Engineer: The target is dihydrofolate reductase from Pseudomonadota: MRNALIVAMSRNHVIGRNNALPWYLPGDLKYFKQATMGKPILMGRKTFDSIGRPLPGRLNLVITRDDQWEAPTGAVAEPSLESAIHRASAQAELDGAGEIMVIGGGQIYDLALPLIDRMYVTLVHDEVDGDAFFPSVDWSEWEEVGREDFQASGNNPYDYSFVVFDRKDRAK

The starting nanobody is: QLQLVESGGGLVQAGGSMRLSCAASGTSTLFYVGWHRQAPGKQRELVAKIVGGWPSYDDSVKGRFTISRDNTKNTVYLQMNSLKVEDTAVYYCAAVARIYDDEKYWGQGTQVTVSS

Modelled complex:
């Protein structure tokens, strides 16, 4: 069982603006769906609210300290990252999924990062204005194991890359 | 389930102005909205968009067209000023309702004809 995260970020590490993505990248939206489909997804309450409904085909785990918040059908509230990982891992084993996916936001990424084995990163090759950021990463702990580059085309003004990082020497 | 209906097209003389409307139903949120156009025999091209609240424009319409949104009416507008004959096209509204939706919805289109 692998703990993974998936994120799209700019050169200046922006992951959001006004509770939304600051870019529209159809290829990244398809990549996100493909990478997460059939896997448990873990997110904070702000990220869930910005999505606006549970994402289909995936167990949606929403981390919140508000024990009065009632999750809609298709989502499950968890009081902590630890409890969310426990439930996600159990579901992934039942479904034969190989990993669980943390999908944001910035606070949840920060809490999860020490526990992550793999990062699926979309790098948007520009600086953009934003108000949510990916946490600092010690890249010496990470190895790039996959990369696919795309140039700006059509209605998308950004060059971007899909990059996969694995943690080096985990728990040796 | 997201539905888009354009209106406001018609005939206008070069140098004139026109405002297009795109009424959205089936959702209260719009993550991406855009106006596209298709001239006869040409591919559909984006002319203006709003992503995360930020408008942007194709170079051919910068300074002449303004995209805006009225959230209380769930309606997107394209204000077109200083119209040129080459702006003649069917104009389409496109939208994506929510972050991480991968489905883009299209309206039926509204004809804009600019005469000299």
């Amino acid at each position: 069982m692998r703990n993974a995260l998936i994120v799209a970020m700019s050169r200046n590490h922006v992951i959001g603006r006004n509770n939304a993505l600051p870019w529209y990248l159809p290829g990244d939206l398809k990549y996100f769906k493909q990478a997460t489909m059939g896997k448990p997804i873990l997110m904070g309450r702000k990220t869930f609210d910005s999505i606006g409904r549970p994402l289909p085909g995936r167990l949606n785990l929403v981390i919140t300290r508000d024990d009065q918040w009632e999750a809609p059908t298709g989502a499950v509230a968890e009081p902590s990252l630890e409890s969310a990982i426990h439930r996600a891992s159990a579901q992934a084993e039942l479904d034969g999924a190989g990993e669980i996916m943390v999908i944001g936001g910035g606070q949840i990424y920060d809490l999860a990062l020490p526990l992550i084995d793999r990062m699926y990163v979309t790098l948007v090759h520009d600086e953009v204005d934003g108000d949510a950021f990916f946490p600092s990463v010690d890249w010496s702990e990470w190895e790039e194991v996959g990369r696919e580059d795309f140039q700006a085309s059509g209605n998308n003004p950004y060059d971007y890359s899909f990059v996969v990082f694995d943690r080096k020497d985990r728990a040796k | 389930q997201l539905q888009l209906v354009e209106s406001g097209g018609g005939l206008v003389q070069a140098g004139g102005s026109m405002r297009l409307s795109c009424a959205a139903s089936g959702t209260s949120t719009l993550f991406y909205v855009g106006w596209h156009r298709q001239a006869p025999g040409k591919q559909r091209e984006l002319v203006a968009k709003i992503v995360g609240g930020w408008p942007s424009y194709d170079d051919s319409v910068k300074g002449r067209f303004t995209i805006s949104r009225d959230n209380t009416k769930n309606t997107v507008y394209l204000q077109m000023n200083s119209l040129k004959v080459e702006d003649t096209a069917v104009y389409y509204c496109a939208a994506v309702a929510r972050i991480y939706d991968d489905e883009k919805y299209w309206g039926q289109g509204t004809q804009v004809t600019v005469s000299s």

How does it sit?

Analyst: All structures and outcomes here are computed, not measured. Numbering runs sequentially along each chain. In CDR3, the binder's Ile99 and Tyr100 cover a hydrophobic target patch including Leu21, Phe32, Ile51 and Leu55. The binder's Tyr32, Val51, Val96 and Lys104 gather around target Tyr24, and its Asp102 pairs with target Lys33.

Engineer: What about changing valine 51 to isoleucine in CDR2? The valine lies against target Trp23 and Tyr24.

Analyst: Predicted binding is essentially unchanged, so the start remains our template. Isoleucine touches the same rings, and its extra carbon apparently adds little.

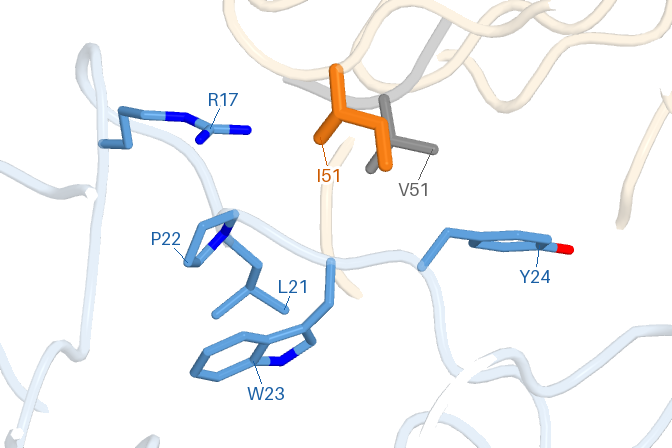
Valine 51 to isoleucine near target Trp23 and Tyr24, with the old side chain gray, the new orange and target residues blue. Dashes in these pictures mark polar contacts in a single prediction; the text follows the consensus of the predictions, so the two can differ.

Engineer: And tryptophan 54 to tyrosine in CDR2, with aspartate 101 to arginine in CDR3? The tryptophan rests on target Arg17, while the aspartate grazes target Leu29 and Arg53.

Analyst: Predicted binding is greatly reduced, and no reliable pose emerges. The new arginine may repel target Arg53, but either change could be responsible.

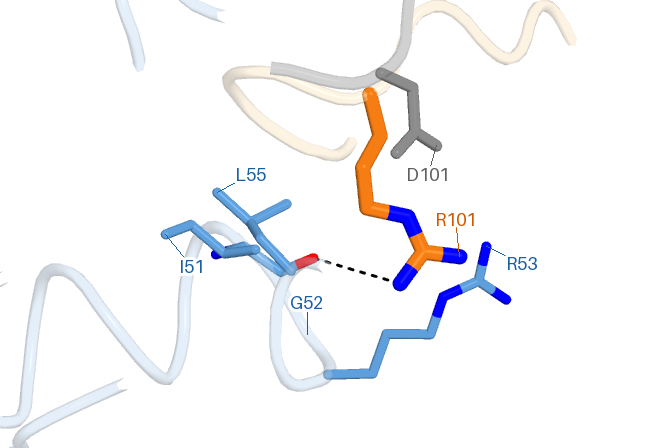
Aspartate 101 to arginine near target Arg53 and Leu55.

Engineer: Glycine 52 to proline? This CDR2 glycine just brushes target Asn18, Ala20 and Leu21.

Analyst: That design is predicted to bind worse, and its placement is uncertain. The loop may need glycine's small size or backbone freedom.

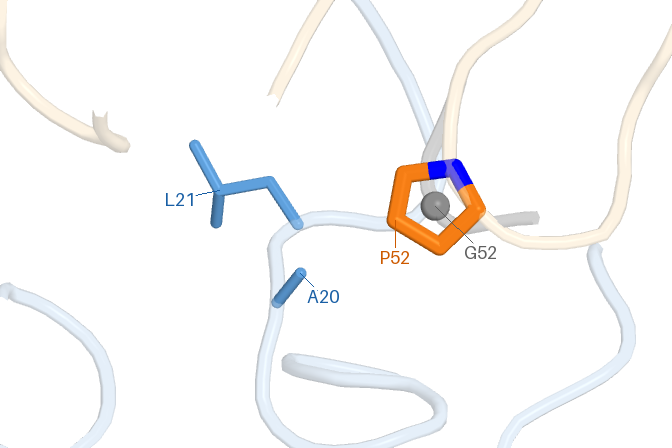
Glycine 52 to proline beside target Ala20 and Leu21.

Engineer: Take tyrosine 32 to arginine in CDR1, with aspartate 102 to methionine. The tyrosine contacts target Tyr24, and the aspartate forms a salt bridge with target Lys33.

Analyst: The pair is predicted to destabilize the complex severely. No dependable pose remains. Losing aromatic packing, the charge pair or both could explain it.

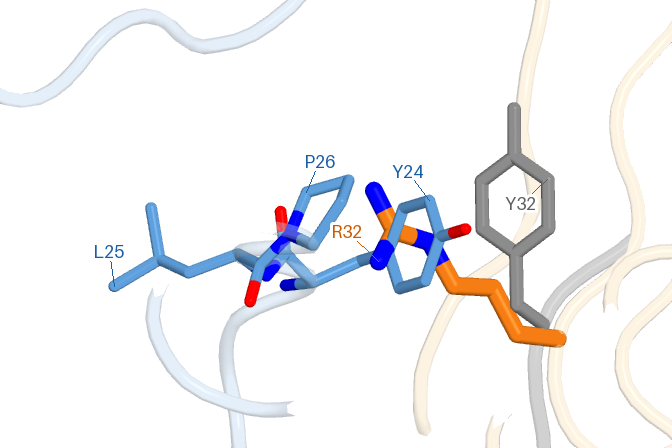
Tyrosine 32 to arginine near target Tyr24, overlaid on the template's pose.

Engineer: How about isoleucine 99 to asparagine, where the isoleucine meets target Ala20, Leu21 and Ile51?

Analyst: Predicted binding is sharply reduced, with no convincing placement. A polar amide probably gives up water there without finding good hydrogen-bond partners.

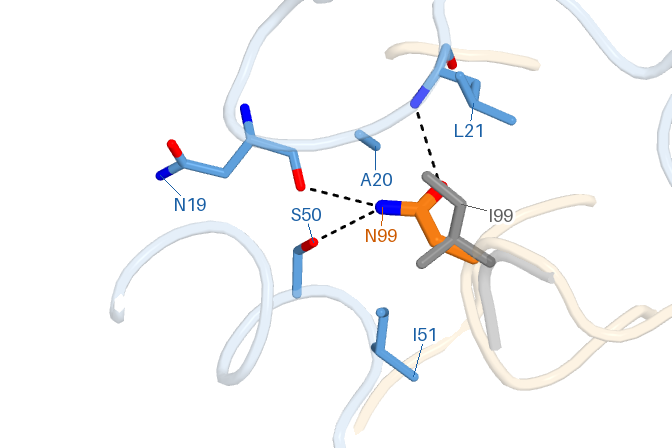
Isoleucine 99 to asparagine among target Ala20, Leu21 and Ile51.

Engineer: And arginine 98 to tyrosine in CDR3? The arginine lies against target Gly52 and Arg53, close to the latter's positive charge.

Analyst: Predicted binding is improved, and this design becomes the template. Tyrosine contacts the same residues, so it likely preserves the packing while removing the repulsion.

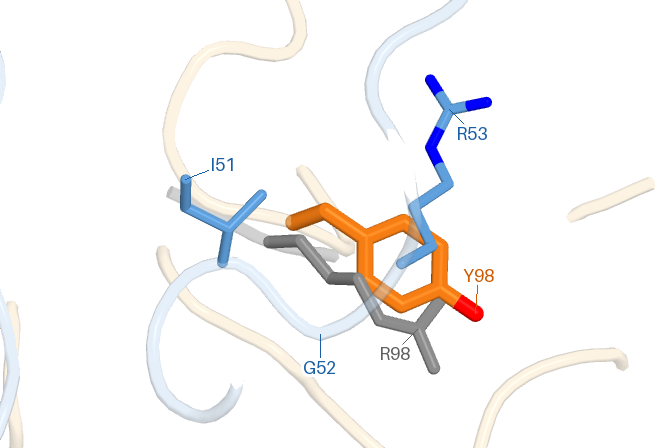
Arginine 98 to tyrosine beside target Gly52 and Arg53.

Engineer: What of tyrosine 32 to alanine with tyrosine 100 to methionine? The first ring touches target Tyr24, the second target Leu21, Phe32, Ile51 and Leu55.

Analyst: This design is predicted to bind far worse and has no trustworthy pose. Either ring, or both, may supply packing that the replacements cannot match.

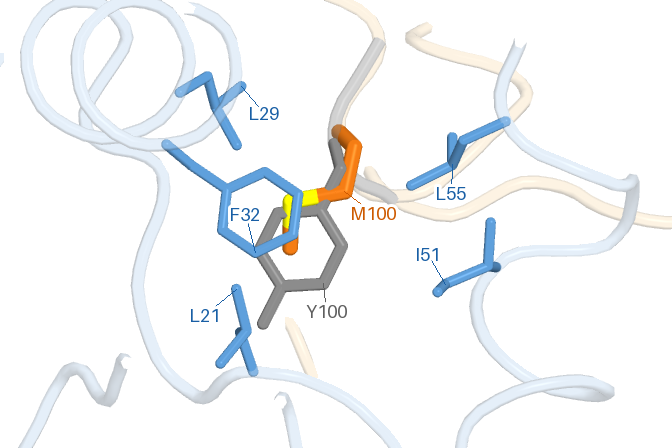
Tyrosine 100 to methionine among target Leu21, Phe32, Ile51 and Leu55.

Engineer: Glycine 52 to isoleucine? In this template the glycine skims target Ala20 and Leu21.

Analyst: Predicted binding is greatly reduced, and the new contacts are uncertain. Together with proline, this suggests a spot with little tolerance for a side chain.

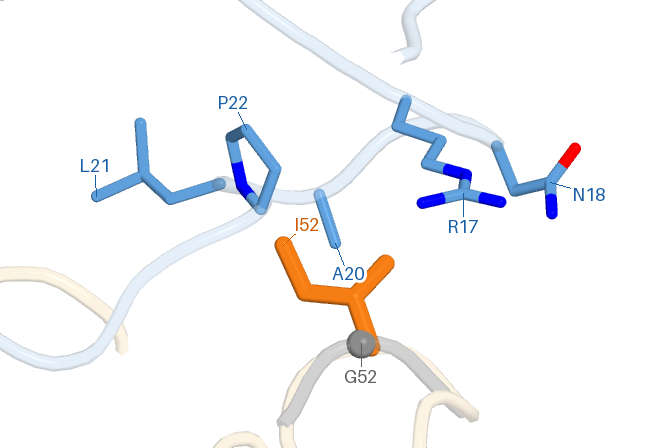
Glycine 52 to isoleucine near target Ala20 and Leu21, overlaid on the template's pose.

Engineer: What happens with aspartate 102 to arginine, at the salt bridge to target Lys33?

Analyst: It is predicted to destabilize the complex strongly, leaving no clear pose. The likely cause is a bulky positive group facing the lysine where a negative one attracted it.

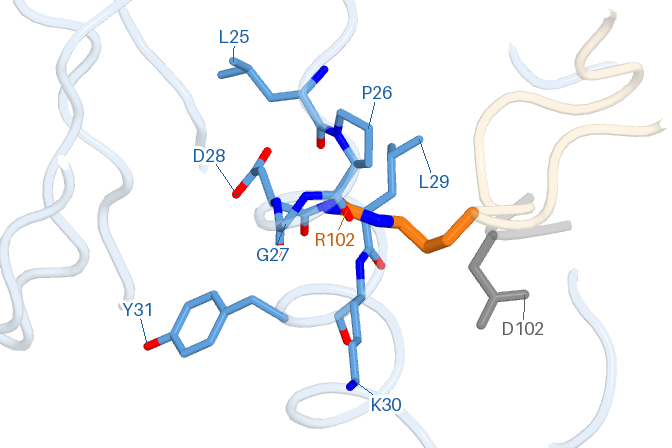
Aspartate 102 to arginine near target Leu29 and Lys30, overlaid on the template's pose.

Engineer: And isoleucine 99 to methionine? The isoleucine now touches target Ala20, Leu21 and Ser50.

Analyst: This design is predicted to bind better and takes over as the template. Methionine keeps those contacts and also reaches target Ile51. Its flexible, unbranched chain probably follows this largely nonpolar surface more closely.

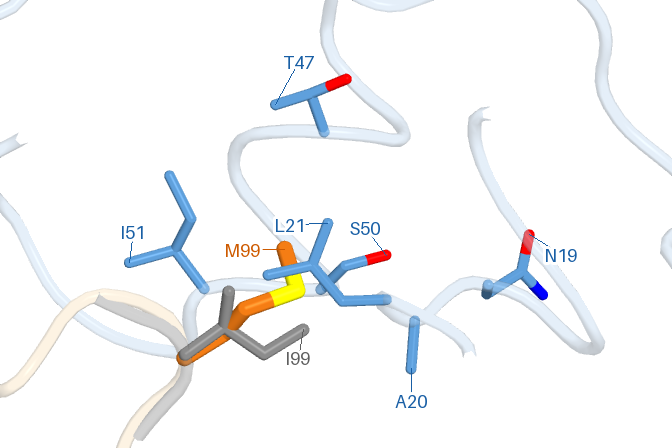
Isoleucine 99 to methionine among target Ala20, Leu21, Ser50 and Ile51.

Engineer: Consider tryptophan 54 to lysine, with lysine 104 to glutamate in CDR3. The old residues rest on target Arg17 and Tyr24, respectively.

Analyst: Predicted binding is improved, and both changes enter the template. The binder's Glu104 stays against target Tyr24 and adds a hydrogen bond to it, while binder Asp102 gains contact with target Lys30. Binder Lys54 lies on target Arg17 despite their like charges. The hydrogen bond may outweigh that repulsion, but neither change is tested alone.

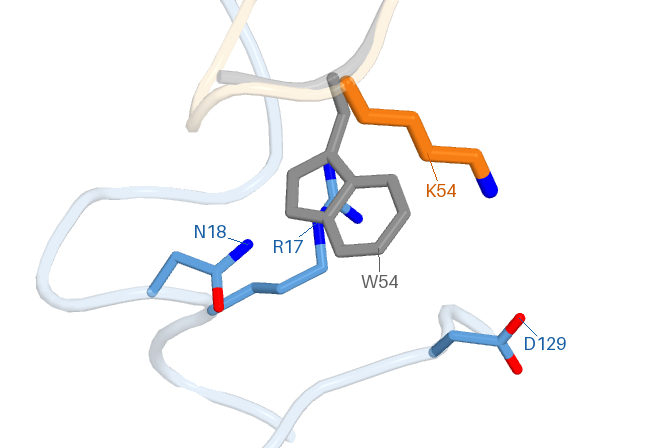
Tryptophan 54 to lysine near target Arg17 and Asp129.

Engineer: Valine 51 to tryptophan? Besides touching target Trp23 and Tyr24, the valine now makes a backbone hydrogen bond to target Arg17.

Analyst: Predicted binding is greatly reduced. Tryptophan keeps both ring contacts, touches target Pro22 and hydrogen-bonds to its backbone, but loses the bond to target Arg17. Target Tyr24 gains contact with binder Phe31 and loses its packing with binder Glu104. The large ring seems to rearrange this cluster at a cost the added contacts do not repay.

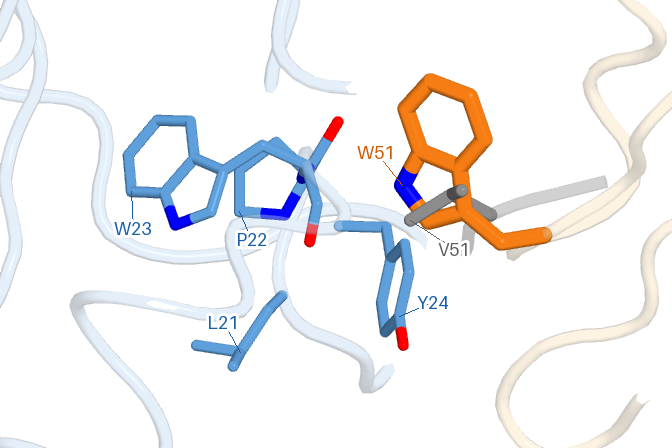
Valine 51 to tryptophan beside target Pro22, Trp23 and Tyr24.

Engineer: How about methionine 99 to tyrosine with glutamate 104 to phenylalanine? The methionine contacts target Ala20, Leu21, Ser50 and Ile51, and the glutamate hydrogen-bonds to target Tyr24.

Analyst: The design is predicted to bind much worse and cannot be placed reliably. Tyrosine may be too bulky there, and phenylalanine's side chain cannot make that hydrogen bond, but their effects are not separated.

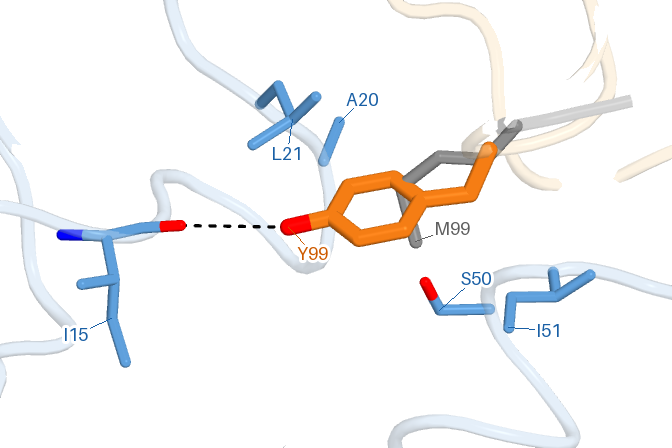
Methionine 99 to tyrosine among target Ala20, Leu21, Ser50 and Ile51.

Engineer: And aspartate 101 to tyrosine with aspartate 102 to tyrosine? The first now pairs with target Arg53, while the second pairs with target Lys33 and touches target Leu29 and Lys30.

Analyst: Together they are predicted to destabilize the complex severely, and the pose is unresolved. Neutral rings cannot form either salt bridge, which plausibly explains the loss.

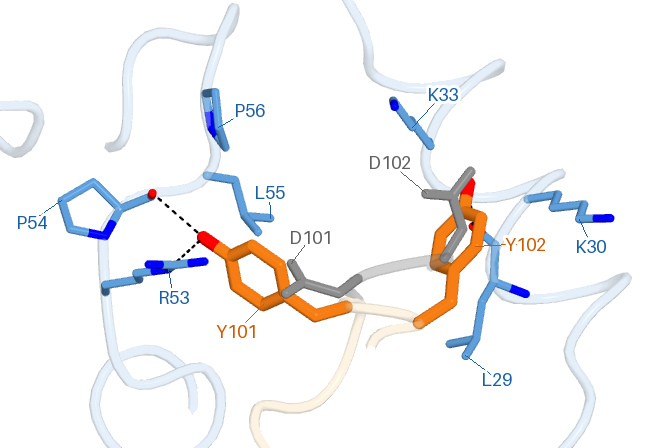
Aspartates 101 and 102 to tyrosine near target Lys30, Lys33 and Arg53.

Engineer: Tyrosine 98 to tryptophan, where the tyrosine covers target Gly52 and Arg53?

Analyst: Predicted binding is reduced. Tryptophan touches the same residues, so the contacts do not explain the difference.

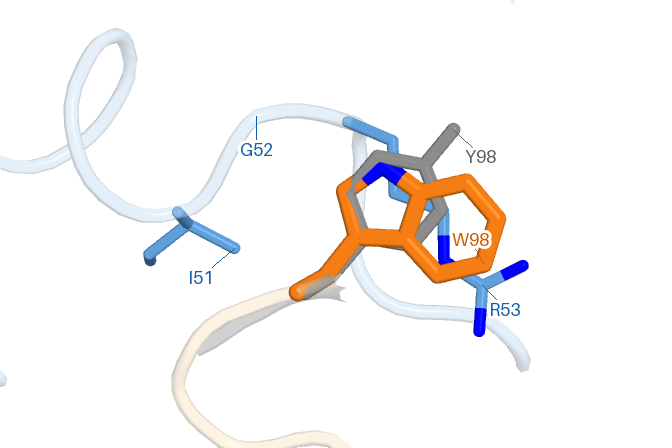
Tyrosine 98 to tryptophan beside target Gly52 and Arg53.

Engineer: What about phenylalanine 31 to tyrosine in CDR1, with glycine 53 to aspartate in CDR2? The phenylalanine leans on target Leu21, and the glycine has no consistent partner.

Analyst: Predicted binding is about the same, so the template stays. The tyrosine keeps target Leu21, reaches target Tyr24 and hydrogen-bonds to the backbone of target Trp23, while the aspartate finds no lasting contact. The new bond may merely replace one to water, or the changes may offset each other.

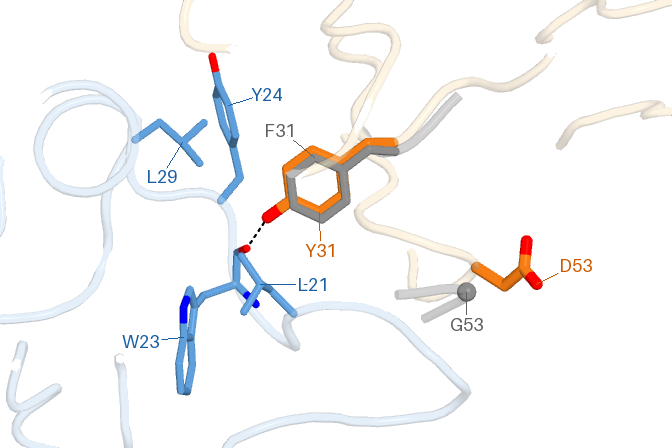
Phenylalanine 31 to tyrosine and glycine 53 to aspartate, with target Leu21, Trp23 and Tyr24.

Engineer: Which design is best overall?

Analyst: The current template, which is predicted to bind far better than the start and has a confidently modelled interface. It carries arginine 98 to tyrosine, isoleucine 99 to methionine, tryptophan 54 to lysine and lysine 104 to glutamate.

Its sequence is: QLQLVESGGGLVQAGGSMRLSCAASGTSTLFYVGWHRQAPGKQRELVAKIVGGKPSYDDSVKGRFTISRDNTKNTVYLQMNSLKVEDTAVYYCAAVAYMYDDEEYWGQGTQVTVSS

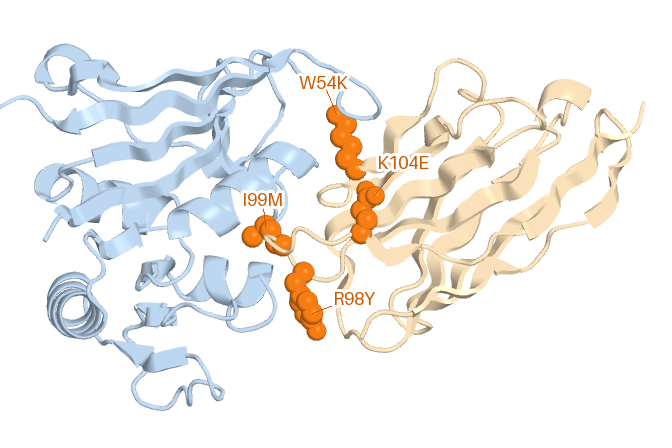
The final complex, with the target pale blue, the binder pale orange and side chains that differ from the start as orange spheres.

Engineer: So what does this target want from a binder?

Analyst: The predictions favor a CDR3 that combines hydrophobic packing with negative charge. The binder's flexible Met99 and aromatic Tyr100 cover the target's Leu21 and Ile51 patch, and its neutral Tyr98 lies over target Arg53. Binder Asp101 and Asp102 pair with target Arg53 and Lys33.

Around target Tyr24, they favor a modest aliphatic side chain at binder position 51, and probably the binder's aromatic Tyr32 and hydrogen-bonding Glu104. Those two, like binder positions 54, 100 and 101, are only changed in pairs, so their individual roles are less certain.

On the binder, the predictions argue against positive charge at 98 or 102, tryptophan at 51 or 98, a small polar residue at 99, and replacing Gly52.